A phenylalanine sits on one of the target's helices, with a proline and a tyrosine about a turn to either side. It belongs to the site we are addressing with a nanobody, on a PD-(D/E)XK endonuclease-like domain-containing protein from unclassified Theionarchaea. All structures and changes in binding here are computed, and none is measured.

Target: MRMEKTFYHGIPYTFLFDEKKIKESENHHKGKFLTYSQNLLETRLPDGFSHPPRASRMRFPRLKCYEIDHPLREFAQYAHRVSLEGSRHERMETFLMLSDRASVAVEVPVWMTPKESQLFDSNLTGHIDLVRLTDKIEIWDYKPYASREIFACCQVYWYCRMLSTRLRIDIDEFRCGFFDAYNVYVIEPEYVPFQKTLKDYF

Starting nanobody: QVQLQESGGGLVQPGGSLRLSCAASGSIPNILNMGWYRQVPGKERELVATISVIGETTFADSARGRFTISRGNAKNTVYLQMNNLKPEDTAVYYCWSTSVEQLRGETWGQGTQVTVSS

Structure prediction before any mutation:
């Protein structure tokens, strides 16, 4: 069953998840992700979703991205052959939710409080474009010109940190990246020491 | 709208094989996933196997290694090859598909009985 909720912070974000696909997943953490998603239907998001800091605006830490072969490239290519309504992102996300059994949620709100991040004075927030459940919890950002992206690694790293925090799941259970119809890039998520990084970036 | 028609069910001895077929008609270009679910009386339908529009497959633990799924070149047919069948595989098998035209994106066949018994 697909469930949705629209959140408004300047523009609308429609969080959507598929309970059936989550329950059918072989990922060991599917129960935690299902519970998180169901709770979001009844929960007000923390303050700060309309204000910095936002994961989409992060420019640190600098992480190495690697191109890989991944089904998302082929799905993204196929998405161009199907007539769907909406923006470019909405069409891609709708297509993946309909066609990819591992794609279980889109526009997933995530955050970290100042206590949790120990880096910011206010909440760090974001909306993850796509969550897939495989042997890993996969976090994906759709970037139509993925090979030209400079800061997408930073963005997906913070999505990973925030979702890891919300679910209380170790960061090494995640695979994180960004993609288009031509290329798929991943990062190796790891814990960056905040004290050094904070001074280097501010 | 998509319609699904199953064939190939029947009675087979333990250790035997069956091949299920399902043909889709109607809005064929809009079909995305095809696959198979099964149901034992008194239980919910459960996943057996799926195949996506790009050929990615999924299998339930109970099916992995024994069953294979394939899709015809026109993407309007799906086949389930079931090998080394066990009495626990006895169920009604339903063809299933998703498409872009349907509000929830799912279509079900009427089901075909598979019975594994000596």
């Amino acid at each position: 069953m697909r469930m949705e909720k629209t959140f408004y912070h300047g523009i609308p974000y429609t969080f959507l998840f598929d309970e059936k696909k989550i329950k059918e997943s072989e990922n060991h953490h599917k129960g935690k992700f299902l519970t998180y998603s169901q709770n979001l239907l009844e929960t007000r998001l923390p303050d700060g979703f309309s204000h910095p800091p936002r994961a989409s605006r992060m420019r640190f830490p600098r992480l190495k991205c690697y191109e890989i072969d991944h089904p998302l490239r082929e799905f993204a290519q196929y998405a161009h052959r199907v007539s769907l309504e909406g923006s470019r992102h909405e069409r891609m996300e709708t297509f993946l939710m309909l066609s990819d059994r591992a794609s279980v949620a889109v526009e997933v709100p995530v955050w970290m409080t100042p206590k949790e991040s120990q880096l910011f004075d206010s909440n760090l927030t974001g909306h993850i474009d796509l969550v897939r459940l495989t042997d890993k919890i996969e976090i994906w950002d759709y970037k139509p010109y993925a090979s030209r992206e400079i800061f997408a690694c930073c963005q997906v790293y913070w999505y990973c940190r925030m979702l890891s925090t919300r679910l209380r799941i170790d960061i090494d259970e995640f695979r994180c990246g960004f993609f288009d119809a031509y290329n798929v890039y991943v990062i190796e998520p790891e814990y960056v020491p905040f004290q050094k990084t904070l001074k280097d970036y501010f | 709208q998509v319609q699904l028609q199953e064939s190939g069910g029947g009675l087979v001895q333990p250790g035997g094989s069956l091949r299920l077929s399902c043909a889709a008609s109607g809005s064929i270009p809009n079909i995305l996933n095809m696959g198979w679910y099964r149901q034992v009386p008194g239980k919910e339908r459960e996943l057996v196997a799926t195949i996506s529009v790009i050929g990615e497959t999924t299998f339930a633990d109970s099916a992995r290694g024994r069953f294979t799924i394939s899709r015809g070149n026109a993407k309007n047919t799906v086949y389930l090859q079931m090998n080394n069948l066990k009495p626990e595989d006895t169920a009604v098998y339903y063809c299933w598909s998703t498409s872009v035209e349907q509000l929830r994106g799912e279509t079900w066949g009427q089901g075909t009985q598979v019975t594994v018994s000596s």

Numbering is sequential along each chain, without an antibody scheme.

At the outset, the binder's CDR2 lies against target P71, E74, F75 and Y78, while CDR1 meets target L98 and S99. CDR3 and the framework reach further residues, including target K20, E24 and R101. Each mutant is compared with the working design, the best so far.

## Arginine at 32

What does L to R at position 32, in CDR1, do? The modelled interface deteriorates sharply. The leucine rests against target L98 and S99, whereas arginine finds no lasting partner. A charged group is probably a poor exchange for hydrocarbon beside a target leucine.

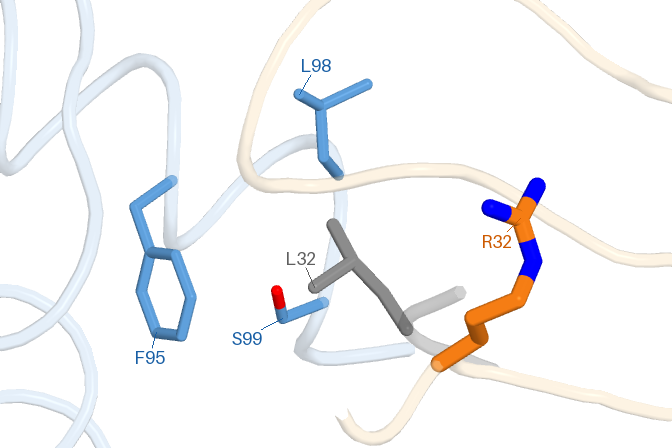
L to R at position 32, near target F95, L98 and S99, with the old side chain gray, the new one orange and target residues blue. In every panel, a dashed line is a polar contact in that particular model; the description keeps to bonds found in a majority of the models.

## Lysine at 104

Does R to K at position 104, in CDR3, matter? The calculation is essentially indifferent. Arginine only grazes target R2, and lysine holds no contact, so little is given up. We keep the arginine.

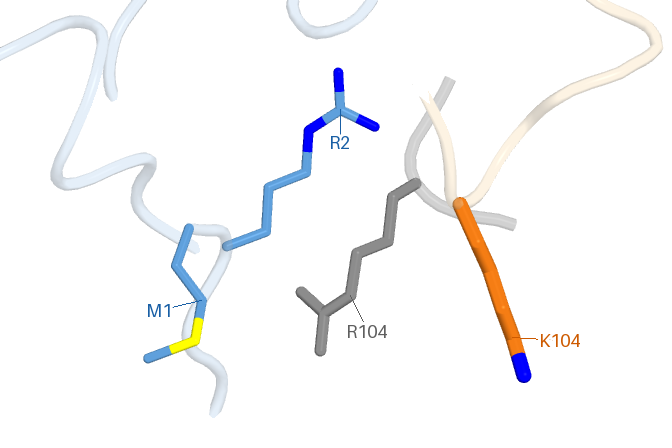
R to K at position 104, with target M1 and R2.

## Leucine at 52

How does S to L at position 52, in CDR2, fare? It is strongly disfavored by the calculation. Serine lies against target F75, but with leucine the model cannot place the binder reliably. We may infer that space here is tight, even for a side chain that normally suits an aromatic ring.

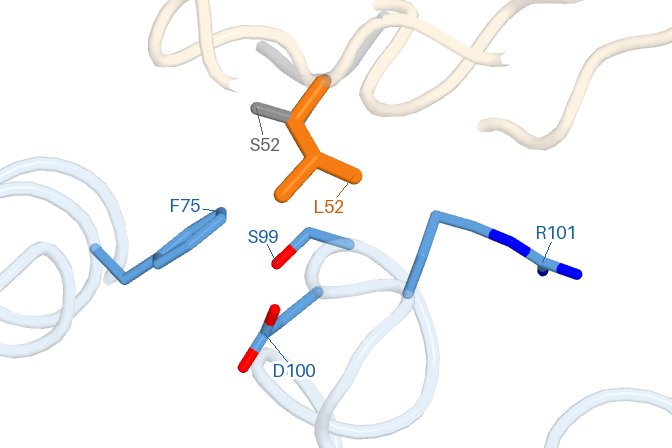
S to L at position 52, laid onto the earlier pose, with target F75, S99, D100 and R101.

## Histidine at 32

What about L to H at position 32? By the model, this mutant is less likely to bind. Histidine fails to hold the leucine's contacts with target L98 and S99, although binder I31 now reaches target Y78 and V82. Like arginine, it may be too polar for this spot.

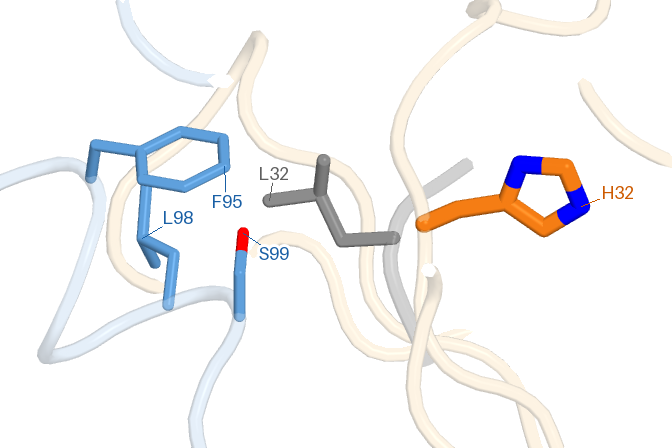
L to H at position 32, with target F95, L98 and S99.

## Aspartate at 52

Where does S to D at position 52 take us? The modelled interface deteriorates. Aspartate still touches target F75, but binder N33 loses its hydrogen bond to the backbone of target L98. Extra bulk and a charge beside the ring may disturb the neighboring fit.

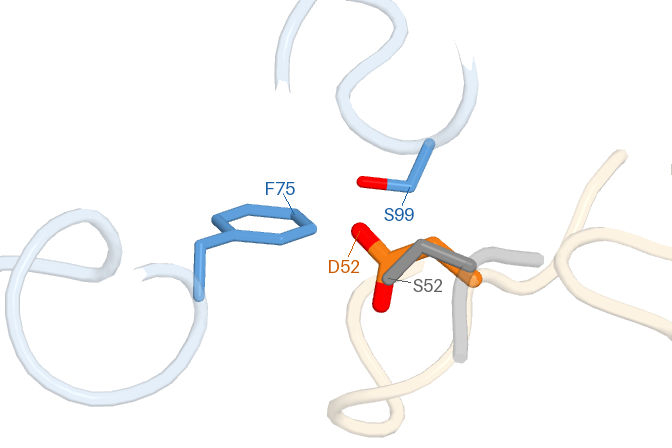
S to D at position 52, with target F75 and S99.

## Tryptophan at 106

What follows from E to W at position 106, in CDR3? The calculation disfavors it. Glutamate forms a salt bridge with target K20, while tryptophan merely leans on that lysine. Added surface apparently cannot replace the pairing of opposite charges.

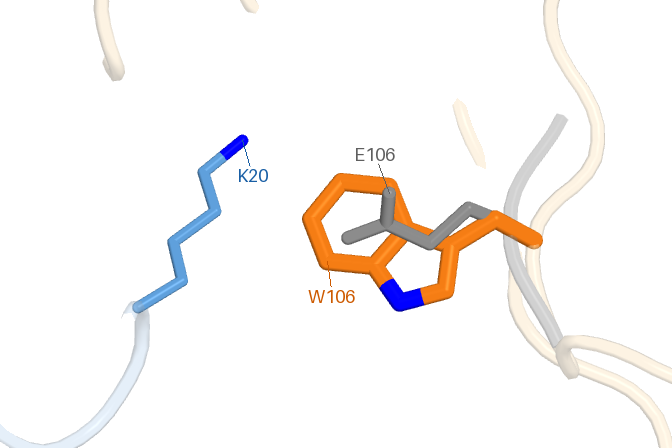
E to W at position 106, with target K20.

## Tyrosine at 56

And E to Y at position 56, in CDR2? The modelled interface improves. Glutamate touches only target P71, whereas tyrosine covers both P71 and F75, nonpolar rings that plausibly prefer an uncharged neighbor. Binder T50 also gains contact with target R101. This mutant becomes the working design.

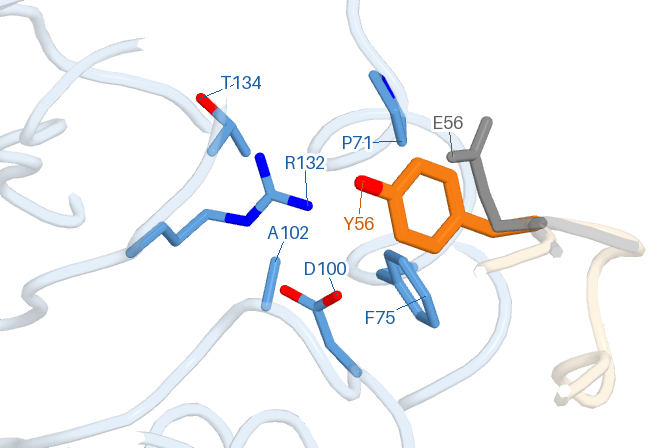
E to Y at position 56, with target P71, F75 and A102.

## Glutamate at 58

How is T to E at position 58, in CDR2, received? The mutant is less likely to bind, by the model. Glutamate makes fuller contact with target R101 than threonine does, yet forms no salt bridge. Meanwhile, binder W96 loses target R101 and binder Y56 loses target F75, which may outweigh the gain.

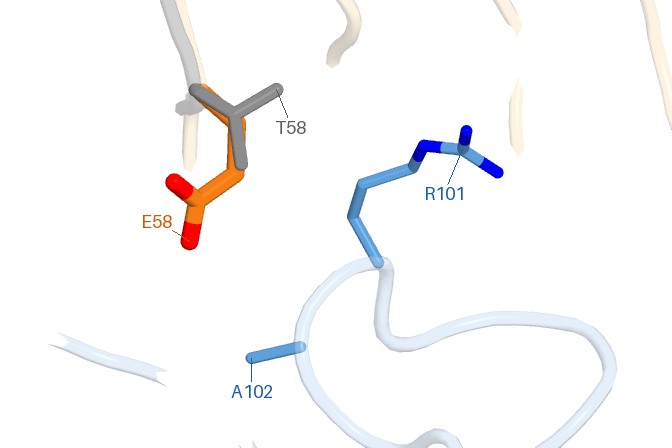
T to E at position 58, with target R101 and A102.

## Phenylalanine at 104

What happens with R to F at position 104? It is favored by the calculation. Arginine has no stable partner in the working design, but phenylalanine settles against target R2, M97 and L98. The ring probably covers nonpolar surface that neither arginine nor lysine uses. Although binder N33 loses a hydrogen bond to the backbone of target S99, F104 joins Y56 in the working design.

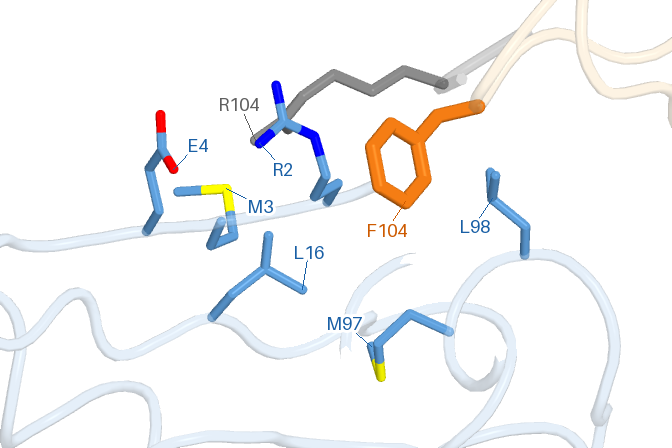
R to F at position 104, with target R2, M97 and L98.

## Arginine at 56

What should we expect of Y to R at position 56? By the model, binding becomes far less likely. Tyrosine now spans target P71, F75 and A102, and arginine retains only P71. Binder I54 also loses its hold on that proline. As with the original glutamate, a charged side chain seems to leave target F75 poorly covered.

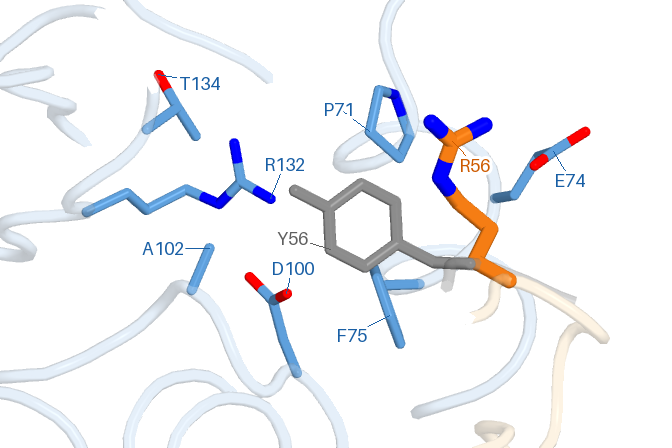
Y to R at position 56, with target P71, F75 and A102.

## Leucine at 33

What is the effect of N to L at position 33, in CDR1? The modelled interface deteriorates. Leucine keeps contact with target R101 and adds S99, but its side chain cannot reproduce asparagine's hydrogen bond to the backbone of target L98. That is a likely cost, though the salt bridge between binder R64 and target E26 also disappears.

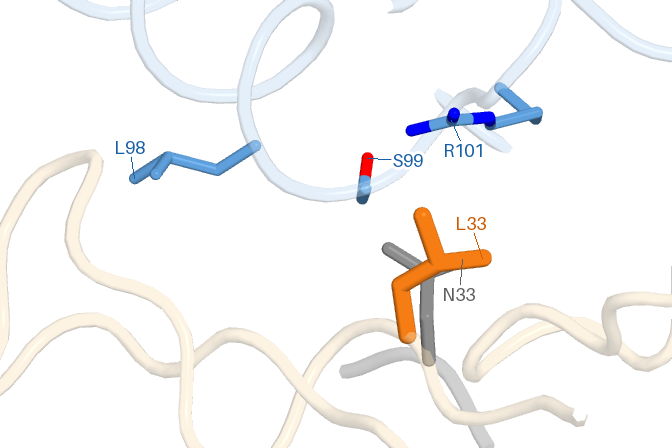
N to L at position 33, with target L98, S99 and R101.

## Arginine at 52

How does the model judge S to R at position 52? It strongly disfavors this mutation. Where serine fits against target F75, arginine leaves the complex without a dependable arrangement. Nonpolar, acidic and basic replacements all lose ground, and all are larger than serine, which points to size.

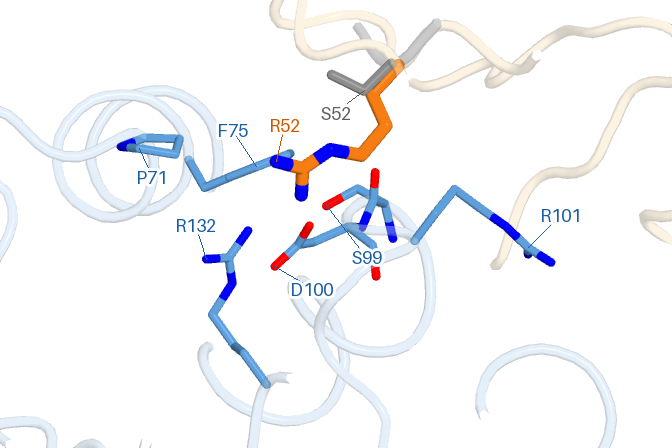
S to R at position 52, laid onto the earlier pose, with target F75, D100 and R101.

## Arginine at 32 in a new setting

With Y56 and F104 in place, what does L to R at position 32 do? Once more, the modelled interface deteriorates greatly. The contacts with target L98 and S99 vanish, and binder N33 and W96 both part from target R101. Gains elsewhere do not seem to relieve the need for this leucine.

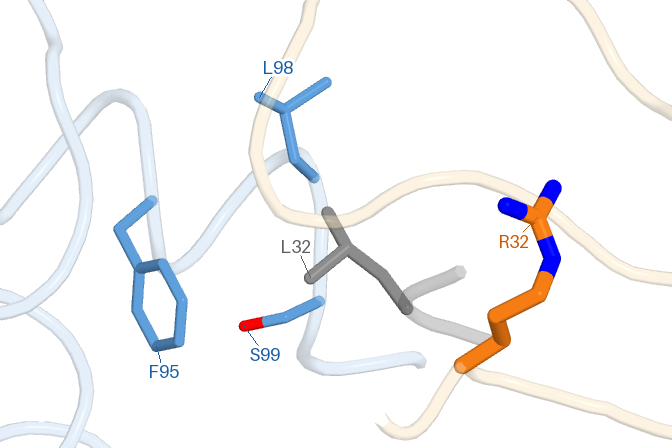
L to R at position 32, with target F95, L98 and S99.

## Tyrosine at 54

What comes of I to Y at position 54, in CDR2? This mutant is much less likely to bind, by the model. Isoleucine nestles among target P71, E74, F75 and Y78, while tyrosine yields no trustworthy placement of the binder. Its long, rigid ring may not fit that face of the helix.

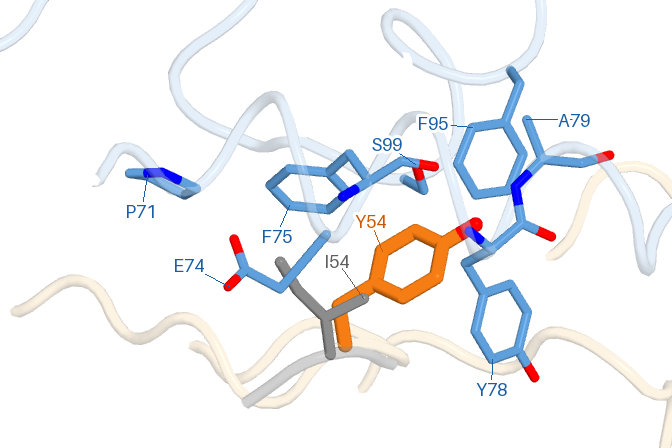
I to Y at position 54, laid onto the earlier pose, with target P71, E74, F75 and Y78.

## Methionine at 54

And what of I to M at position 54? It is disfavored by the calculation. Methionine keeps target E74, F75 and Y78 but loses P71, and a new hydrogen bond from binder Y56 to target E74 does not compensate. Taken with tyrosine, this suggests that isoleucine's compact, branched shape matters.

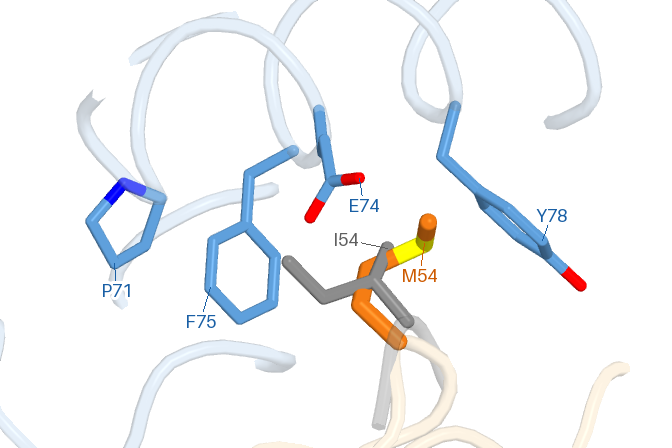
I to M at position 54, with target P71, E74, F75 and Y78.

## Valine at 56

Does Y to V at position 56 change the prediction? The modelled interface holds about level. Valine gives up target A102 but keeps P71 and F75, so an aromatic ring seems unnecessary. Tyrosine and valine both reach target F75, which glutamate and arginine do not. The working design keeps tyrosine.

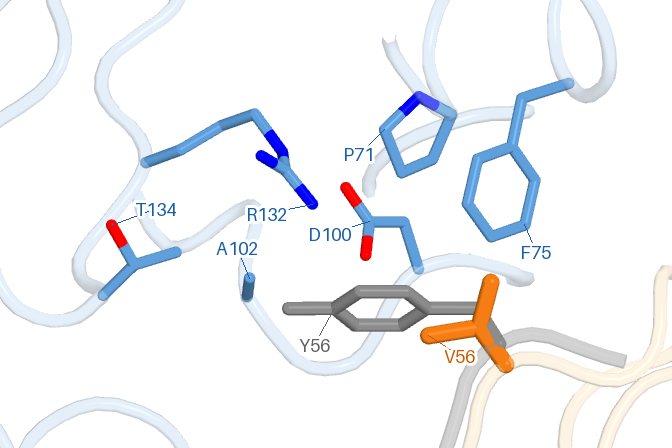
Y to V at position 56, with target P71, F75 and A102.

## What the target asks of a binder

The best design carries E to Y at position 56 and R to F at position 104. By the model, it is far more likely to bind than the starting nanobody, and its interface is predicted with confidence.

Final nanobody: QVQLQESGGGLVQPGGSLRLSCAASGSIPNILNMGWYRQVPGKERELVATISVIGYTTFADSARGRFTISRGNAKNTVYLQMNNLKPEDTAVYYCWSTSVEQLFGETWGQGTQVTVSS

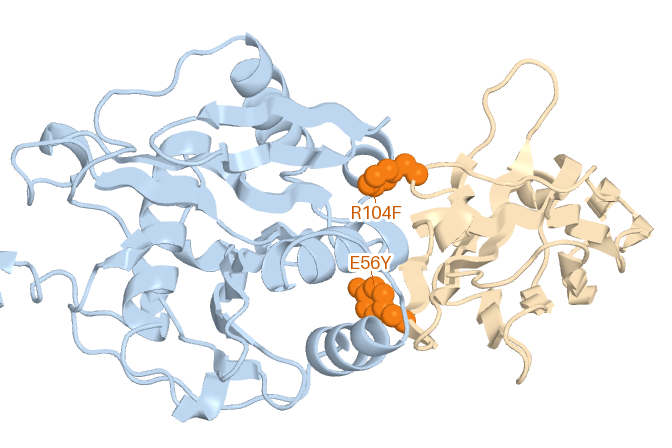
The whole final complex, with the target pale blue, the binder pale orange and the side chains at binder positions 56 and 104 as orange spheres.

Around target P71 and F75, the predictions favor a small serine at binder position 52, a compact isoleucine at 54 and an uncharged, hydrophobic side chain such as tyrosine or valine at 56. Around target L98, they favor leucine at binder position 32, phenylalanine at 104 and asparagine at 33 for its hydrogen bond to the target backbone.

Toward target K20, they favor glutamate at binder position 106. Binder Y37 also hydrogen bonds to target K20 and E24, and binder R64 pairs with target E26, though neither is tested by mutation.

What the predictions disfavor is extra bulk at binder position 52, a reshaped side chain at 54, charged or polar replacements at 32, charge at 56, glutamate at 58, and trading the polar interactions at 33 and 106 for nonpolar contact.